The site on the bacterial endoribonuclease YbeY posed a problem of mixed chemistry. Aromatic and aliphatic side chains from a helix, several strands and a loop lay among amides and charged groups, so a binder had to cover nonpolar surface without stranding the polar atoms beside it. The structures and outcomes below were computed with a structure prediction model, and real binding may differ.

Target sequence: MPLLINDSNIKIKSINKTLLKKTLIKTMEYLNIENRHIDITFINDSQMKMLNRKYAKKNISTDVLSFSVEGYDKELLGNIFISLNYAKKNTFNNSNSLVKEVKILCIHGILHLLGYDHSNKKSEKVMFDLQEKLYEKFR

Starting nanobody (VHH) sequence: QVQLQESGGGLVEAGGSLRLSCLGSGLTSSLIFMGWFRQAPGKEREFVASIIGVFDIPNYADSVKGRFTISRDNAKNTVYLQMSSLKPEDTAVYYCAGGELNQPPVWGQGTQVTVSS

Structure prediction before any mutation:
């Protein structure tokens, strides 16, 4: 089972988890990683702050955090943590639905696991162009 | 260097129970992820269960959900897999694995679980 969407910690009642998983599996197929293990876990803001404090904040945002296993084997890719409350706050600011915001954050986290970043203007354009393409293709 | 060592495998009848242990040494407190994978003869290694070390949040493959329970004892640097309602299809070598930020995963040597019908 390559993709796990774990809402045992924070329930995502207003989001169709089955449909979200189908959309993300199509994204992974496009990226040629459909057979890799990814864990997506929803957490609260306190848990996000604890992760940021403990793990040196690589690939940090206040709404999503990705941990990849560098030089990993075929089965394991990494973990993505999403703050559901931060995602809700974003919808207030950008007029996106919660479903759209969660999909974008999941795609963003997957791209970070693949080594994309936005540390400079060129890498930012490459990553966000791909992120938008993937979202529009598999919305 | 993180090292992982599995124990607790063996032969068990269908419907029975078995508890696997994964003892960690080295920098186990830096692991974000600890989990169990299994490999049946002639098949690819597959995910079984994981625990997110910081919060002890478990995750399970659909095939074992409701039958297996993963847990962690930080005082002993040990992760457990309690297996119940075992089926012949659960027969495999079970591997413990752990991941640090930006490091290759660490794997144990494996422990054999054989479920007889």
């Amino acid at each position: 089972m390559p993709l796990l969407i774990n809402d045992s910690n924070i329930k995502i009642k207003s989001i169709n988890k089955t449909l979200l998983k189908k959309t993300l599996i199509k994204t992974m197929e496009y990226l040629n990683i459909e057979n890799r293990h990814i864990d997506i876990t929803f957490i609260n803001d306190s848990q996000m702050k604890m992760l940021n404090r403990k793990y040196a904040k690589k690939n940090i945002s206040t709404d999503v955090l990705s941990f990849s296993v560098e030089g990993y084997d075929k089965e394991l890719l990494g973990n993505i943590f999403i703050s559901l409350n931060y995602a809700k706050k974003n919808t207030f600011n950008n007029s996106n639905s919660l479903v759209k915001e969660v999909k974008i954050l999941c795609i963003h986290g997957i791209l970070h696991l693949l080594g994309y970043d936005h540390s400079n203007k060129k890498s930012e354009k490459v990553m966000f162009d791909l992120q938008e393409k993937l979202y529009e293709k598999f919305r | 260097q993180v090292q992982l060592q599995e124990s607790g495998g063996g032969l068990v009848e269908a419907g029975g129970s078995l508890r696997l242990s994964c003892l960690g040494s080295g920098l186990t407190s830096s692991l974000i992820f600890m989990g169990w994978f299994r490999q049946a003869p002639g098949k690819e290694r597959e995910f079984v269960a994981s625990i997110i070390g910081v919060f002890d949040i478990p995750n399970y493959a659909d095939s074992v959900k409701g039958r297996f329970t993963i847990s962690r004892d930080n005082a002993k640097n040990t992760v457990y897999l309690q297996m119940s309602s075992l089926k012949p299809e659960d027969t495999a070598v079970y591997y413990c694995a752990g991941g640090e930020l930006n490091q290759p995963p660490v794997w144990g040597q494996g422990t054999q679980v054989t479920v007889s019908s």

Residues are numbered sequentially along each chain, not by an antibody scheme. Each design was made from, and compared with, the best one so far, called the incumbent.

The V54L and P104R mutant looked like an improvement in predicted binding. In the binder's CDR2, V54 had rested against target M50 and K54, and the longer leucine also reached L51 on the same helix. In CDR3, P104 had only grazed the target, whereas arginine lay against target Y72 and hydrogen-bonded to it. Either gain could have outweighed the lost contact between binder L101 and target K58. Both swaps entered the incumbent.

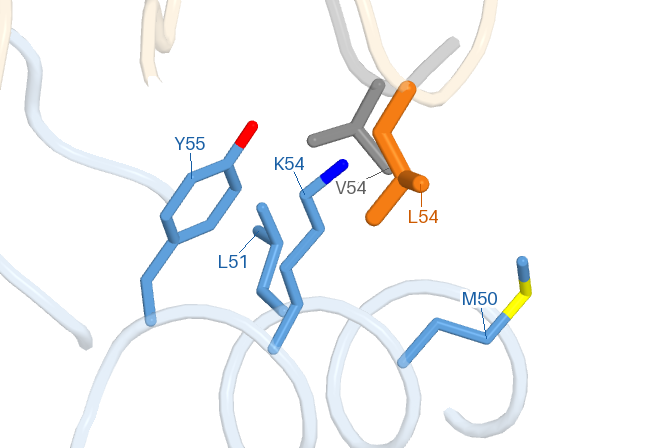
V54L is shown with target M50, L51, K54 and Y55; in the close-ups, old side chains are gray, new ones orange and target residues blue. Only one of the repeated predictions is pictured each time, with dashes for its possible hydrogen bonds; only those that persist from model to model count as bonds in the text.

The next design combined I57P and P58I in CDR2, and predicted binding worsened sharply. Binder I57 had lain against target N9 and T41, while the backbone of P58 hydrogen-bonded to target N6 and S8. The variant could not be placed reliably. Moving the proline may have bent the loop away from these partners.

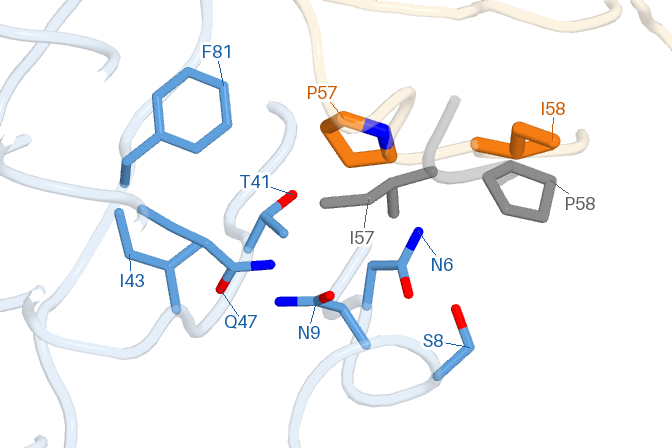
I57P and P58I are shown with target N6, S8, N9 and T41.

The F55Q and Q103R variant looked, in the model, like a far worse binder than the incumbent, and had no dependable binding mode. The F55 ring in CDR2 had covered target Q47, M50 and L51, a largely nonpolar patch that glutamine would suit poorly. Q103 in CDR3 had bonded to target E70 backbone to backbone, which arginine could in principle also do.

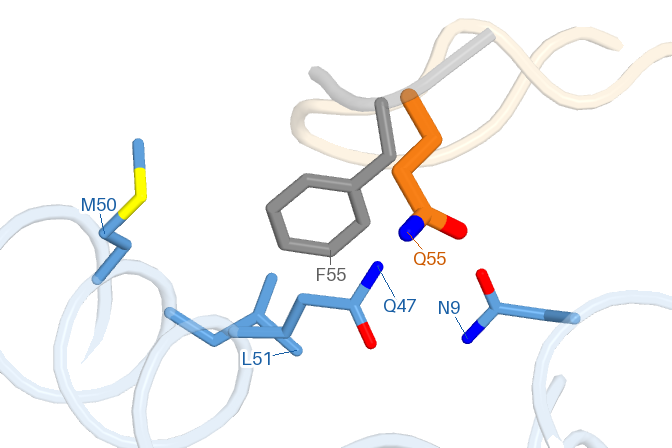
F55Q is shown with target Q47, M50 and L51.

For predicted binding, S50K with I52V in CDR2 was very harmful, leaving the complex uncertain. Binder S50 had sat at the edge of contact with target D39, and I52 against target F81. Lysine might have paired with the aspartate but perhaps lacked room, while valine offered the aromatic ring less surface.

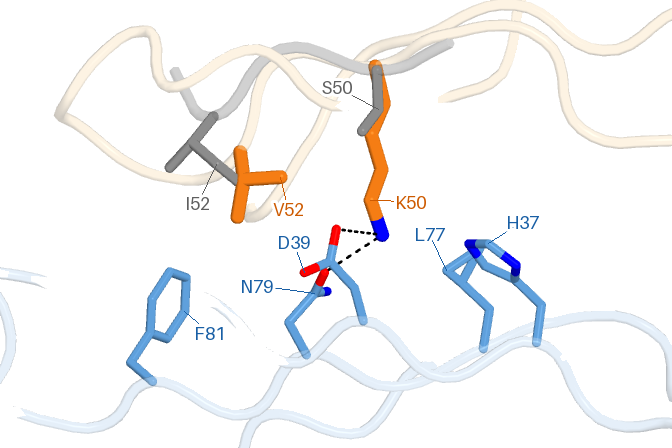
S50K and I52V are shown with target D39, N79 and F81.

Given F33D and F55S, the binder was expected to bind far worse, and no reliable placement emerged. F33 in CDR1 had contacted target L76, and F55 the target helix. Small polar groups in place of both rings probably left too little hydrophobic surface to bury.

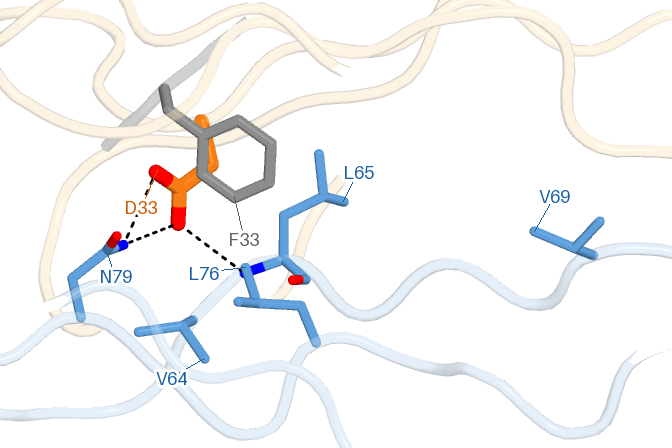
F33D is shown with target V69, L76 and N79.

The mutant carrying F55I, Q103R, R104V and P105K looked like a large step backward in the prediction, with no trustworthy geometry. Isoleucine kept binder position 55 nonpolar but changed its shape. In CDR3, valine could not repeat the R104 hydrogen bond to target Y72, and lysine brought charge to where P105 had met target V69 and L76. No single swap could be blamed.

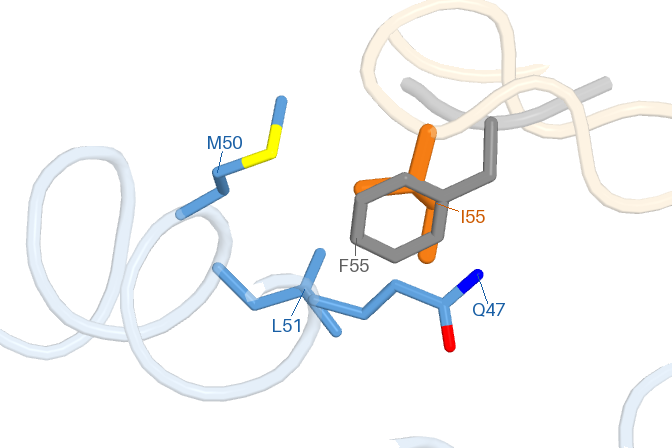
F55I is shown with target Q47, M50 and L51.

With I57N and N59Q in CDR2, predicted binding fell steeply and the docking became uncertain. Binder N59 had nestled against target L4 and N6 and hydrogen-bonded to D39. The longer glutamine may have misplaced that amide, while asparagine removed the nonpolar surface that I57 had presented to target N9 and T41.

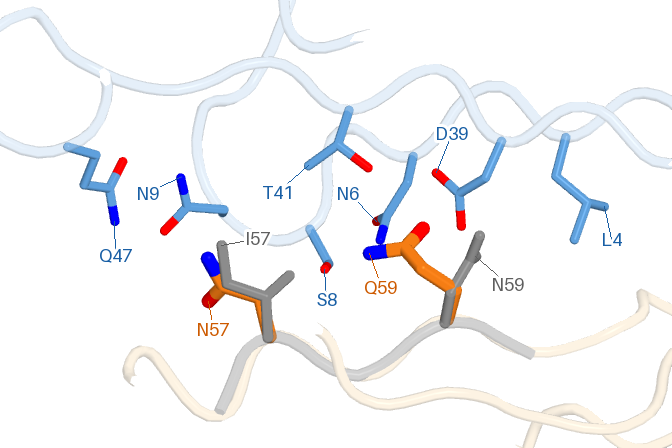
N59Q and I57N, with the variant laid onto the earlier design's pose, are shown with target L4, N6, N9, D39 and T41.

The F33Y and I52Y variant looked like a worse binder than the incumbent in the model. Binder Y52 kept the contact with target F81 and added hydrogen bonds to D39 and N79, but Y33 no longer covered target L76. CDR1 also lost its backbone bonds to target K54 and Y55, and binder I32 left target F67. The new bonds, including one from binder E100 to target Y55, apparently did not compensate.

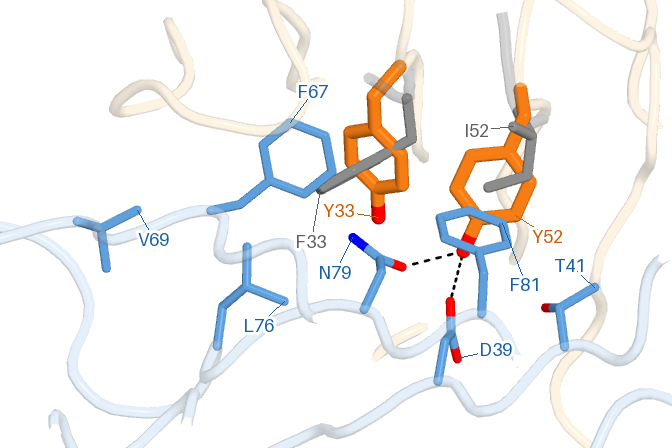
I52Y and F33Y are shown with target D39, L76, N79 and F81.

For modelled binding, S29H with G99R was harmful. In CDR3, glycine had merely brushed target V69, and arginine hydrogen-bonded to target N79 and the F67 backbone. However, H29 in CDR1 lost the serine's backbone bond to target K54, and binder I32 and F33 lost target F81 and L76, respectively. The bulky arginine may have displaced them.

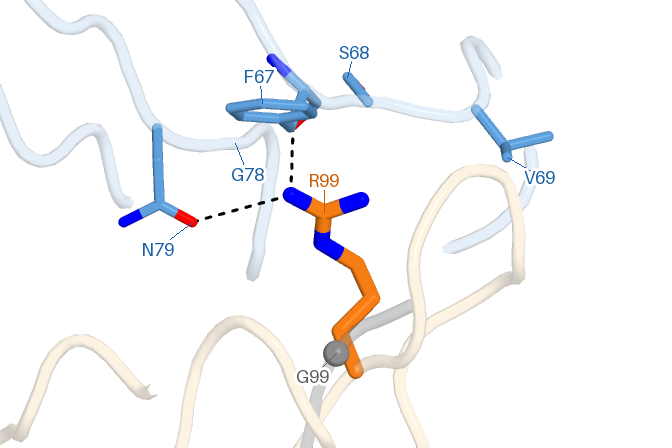
G99R is shown with target F67, V69 and N79.

Given I32L and F33W in CDR1, the binder was expected to bind better. Leucine kept the isoleucine's contacts with target Y55, F67 and F81 and extended to N79. Tryptophan still covered target L76 and added a hydrogen bond to N79, suiting a spot where nonpolar and polar groups adjoined. Binder E100 engaged target Y55, although CDR1's backbone bonds to the helix and the contact of binder L54 with target L51 disappeared. Both swaps were carried forward.

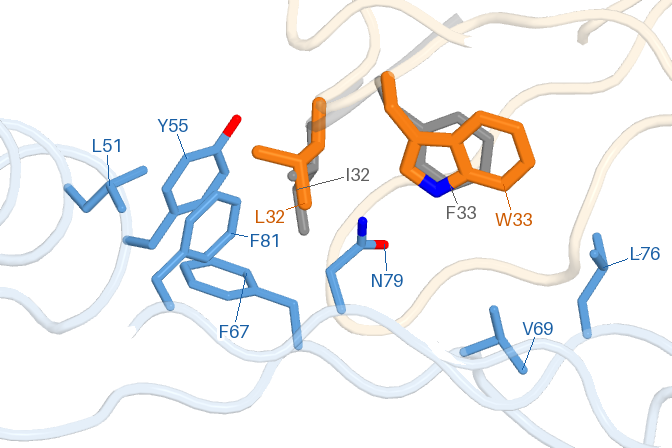
I32L and F33W are shown with target Y55, F67, L76, N79 and F81.

The I57R and L101H mutant looked like a major setback for predicted binding. Binder R57 retained target N9 and T41 and added a bond to the F42 backbone, while H101 in CDR3 met target Y55 and F67 as leucine had. The contacts did not explain the decline, though burying more polar side chains may have been costly.

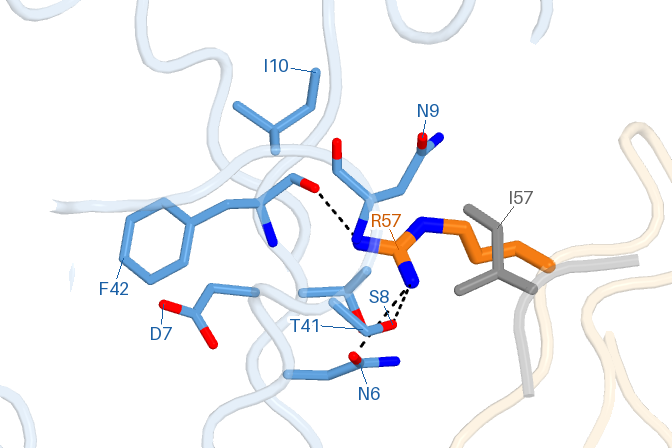
I57R is shown with target N9, T41 and F42.

When L32E was paired with F55S, predicted binding worsened greatly. Binder E32 abandoned the aromatic cluster of target Y55, F67 and F81 for a salt bridge with K54. Binder S55 hydrogen-bonded to target Q47 but no longer covered M50 or L51. The binder shifted, bringing its E44 near the like-charged target E75. Polar bonds seemed a poor substitute for buried nonpolar surface.

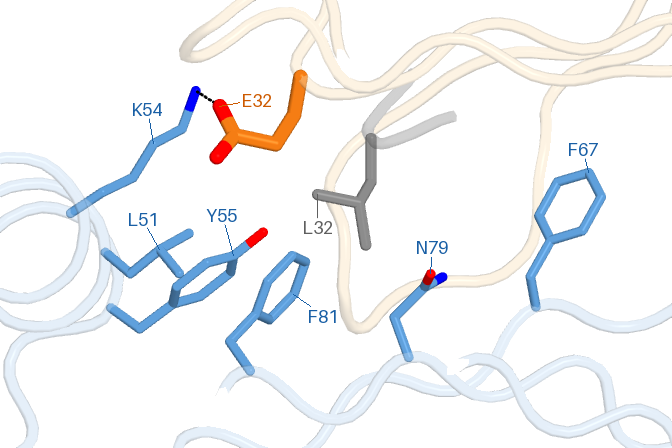
L32E is shown with target K54, Y55, F67 and F81.

The S30D, W33Y, E100K and Q103Y variant looked far worse than the incumbent in the model. Binder Y33 only skimmed target L76 and N79, K100 lost the glutamate's hold on target Y55, and Y103 lacked the backbone bond to target E70. Binder position 30 remained peripheral. With so many attachments loosened together, the cause could not be isolated.

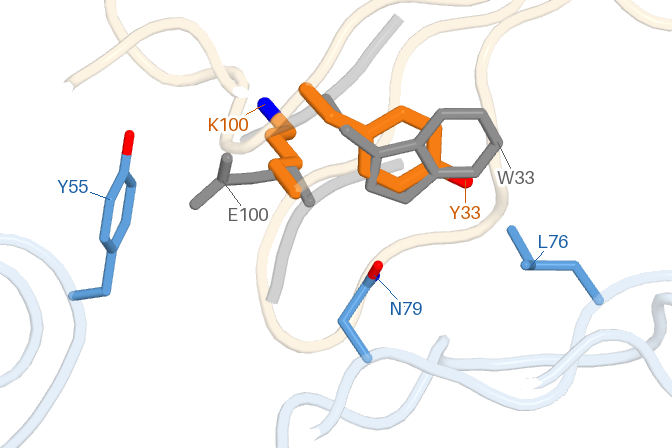
W33Y and E100K are shown with target Y55, L76 and N79.

For predicted binding, L32F with Q103K was strongly detrimental. Binder F32 touched the same target residues as leucine, but neighboring W33 lost its bond to target N79, and framework F37 lost target H37 and L76. K103 also lacked the backbone bond to target E70. The larger ring may have wedged the surfaces apart, although the lysine could equally have been responsible.

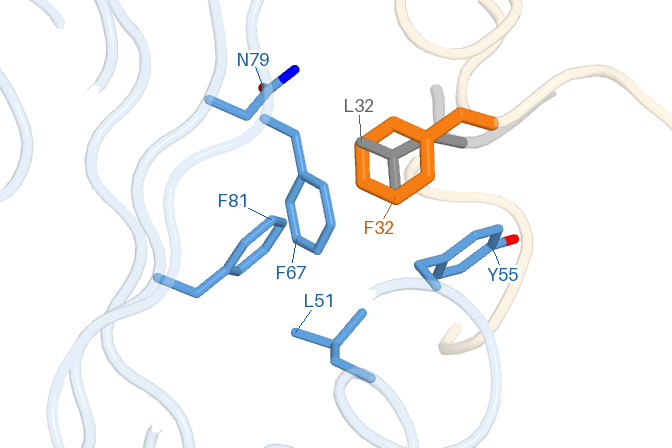
L32F is shown with target Y55, F67, N79 and F81.

Given G99A, L101V, Q103Y and P105A in CDR3, the binder was expected to bind better. Binder A99 lightly touched target V69, V101 kept target Y55 and F67, and Y103 preserved the backbone bond to target E70. A105 retained target D73 and L76 but not V69. Elsewhere, binder W33 switched its hydrogen bond from target N79 to D39, which binder S50 also engaged, while binder R45 lost its salt bridge to target E75. Smaller side chains at 101 and 105 may have let the binder settle more favorably. All four swaps joined the incumbent.

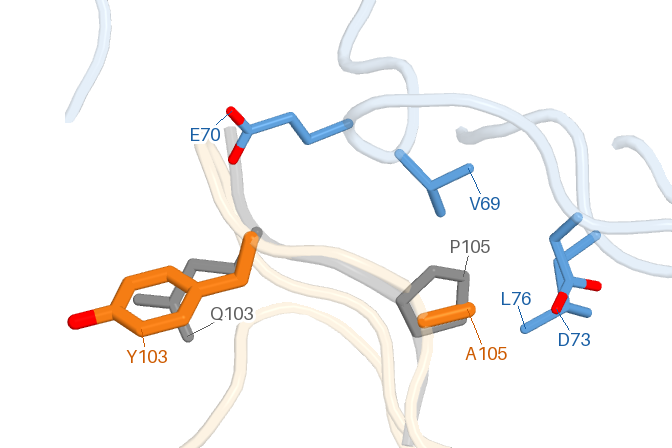
P105A and Q103Y are shown with target V69, E70, D73 and L76.

The F55Y, E100D, N102D and R104L mutant looked like a step backward in the prediction. Binder Y55 kept the phenylalanine's helix contacts and added a bond to the target Q47 backbone, but the shorter D100 lost its hydrogen bond to target Y55. Binder positions 102 and 104 had little contact before or after. The lost bond, or added negative charge near target E70, may have been the cost.

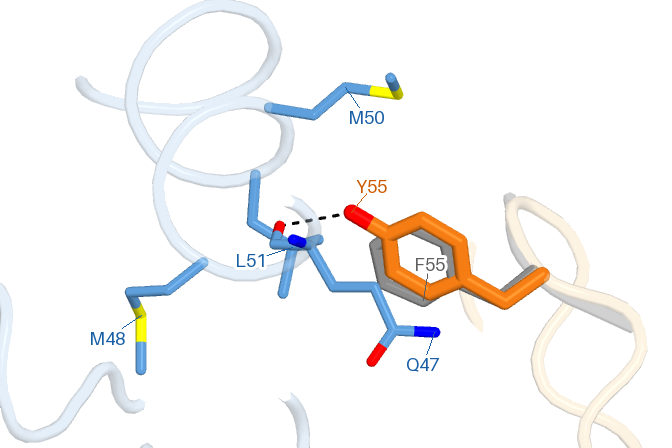
F55Y is shown with target Q47, M50 and L51.

With F55L and E100R, predicted binding worsened. Binder L55 still met target Q47, M50 and L51, whereas R100 gave up target Y55 and only brushed S68 and V69. The binder's L31 backbone regained a bond to target Y55, apparently without offsetting the loss of the glutamate or the ring.

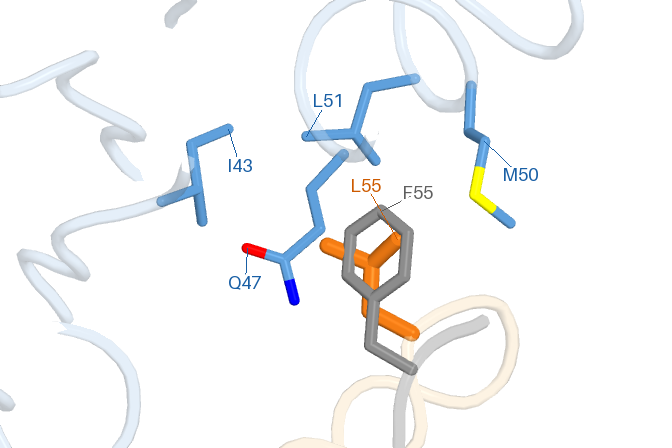
F55L is shown with target Q47, M50 and L51.

The best design overall carried I32L, F33W, V54L, G99A, L101V, Q103Y, P104R and P105A. It had a confidently modelled interface and was predicted to bind far better than the start.

Final sequence: QVQLQESGGGLVEAGGSLRLSCLGSGLTSSLLWMGWFRQAPGKEREFVASIIGLFDIPNYADSVKGRFTISRDNAKNTVYLQMSSLKPEDTAVYYCAGAEVNYRAVWGQGTQVTVSS

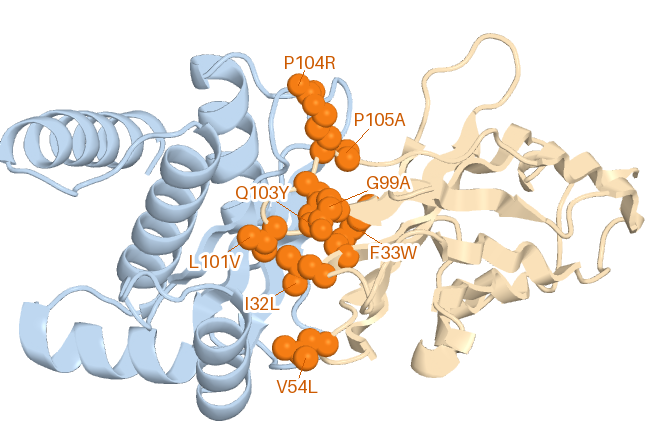
The final complex is shown with the target pale blue, the binder pale orange and side chains that differ from the start as orange spheres.

The predictions favored nonpolar coverage with well-placed hydrogen bonds at its edges. On the binder, this meant aliphatic L32, I52 and V101 against the aromatic cluster of target Y55, F67 and F81, and L54 and F55 on the helix around target M50. W33 covered target L76 and, with S50, bonded to target D39. Binder E100 bonded to target Y55, and the backbone at 103 to target E70, with small alanines at 99 and 105. Binder I57, P58 and N59 held the region around target L4, N6, N9 and T41, supported by framework F37 and F47 at target H37 and W107 at target D73 and L76.

The predictions disfavored designs that put charge or small polar groups at binder positions 32, 33, 55 or 57, added bulk at 50 or 52, moved the CDR2 proline, or replaced E100 once it had engaged the target. Extra hydrogen bonds did not rescue designs that gave up nonpolar contact. Because swaps always came in groups, these preferences remain inferences about individual positions.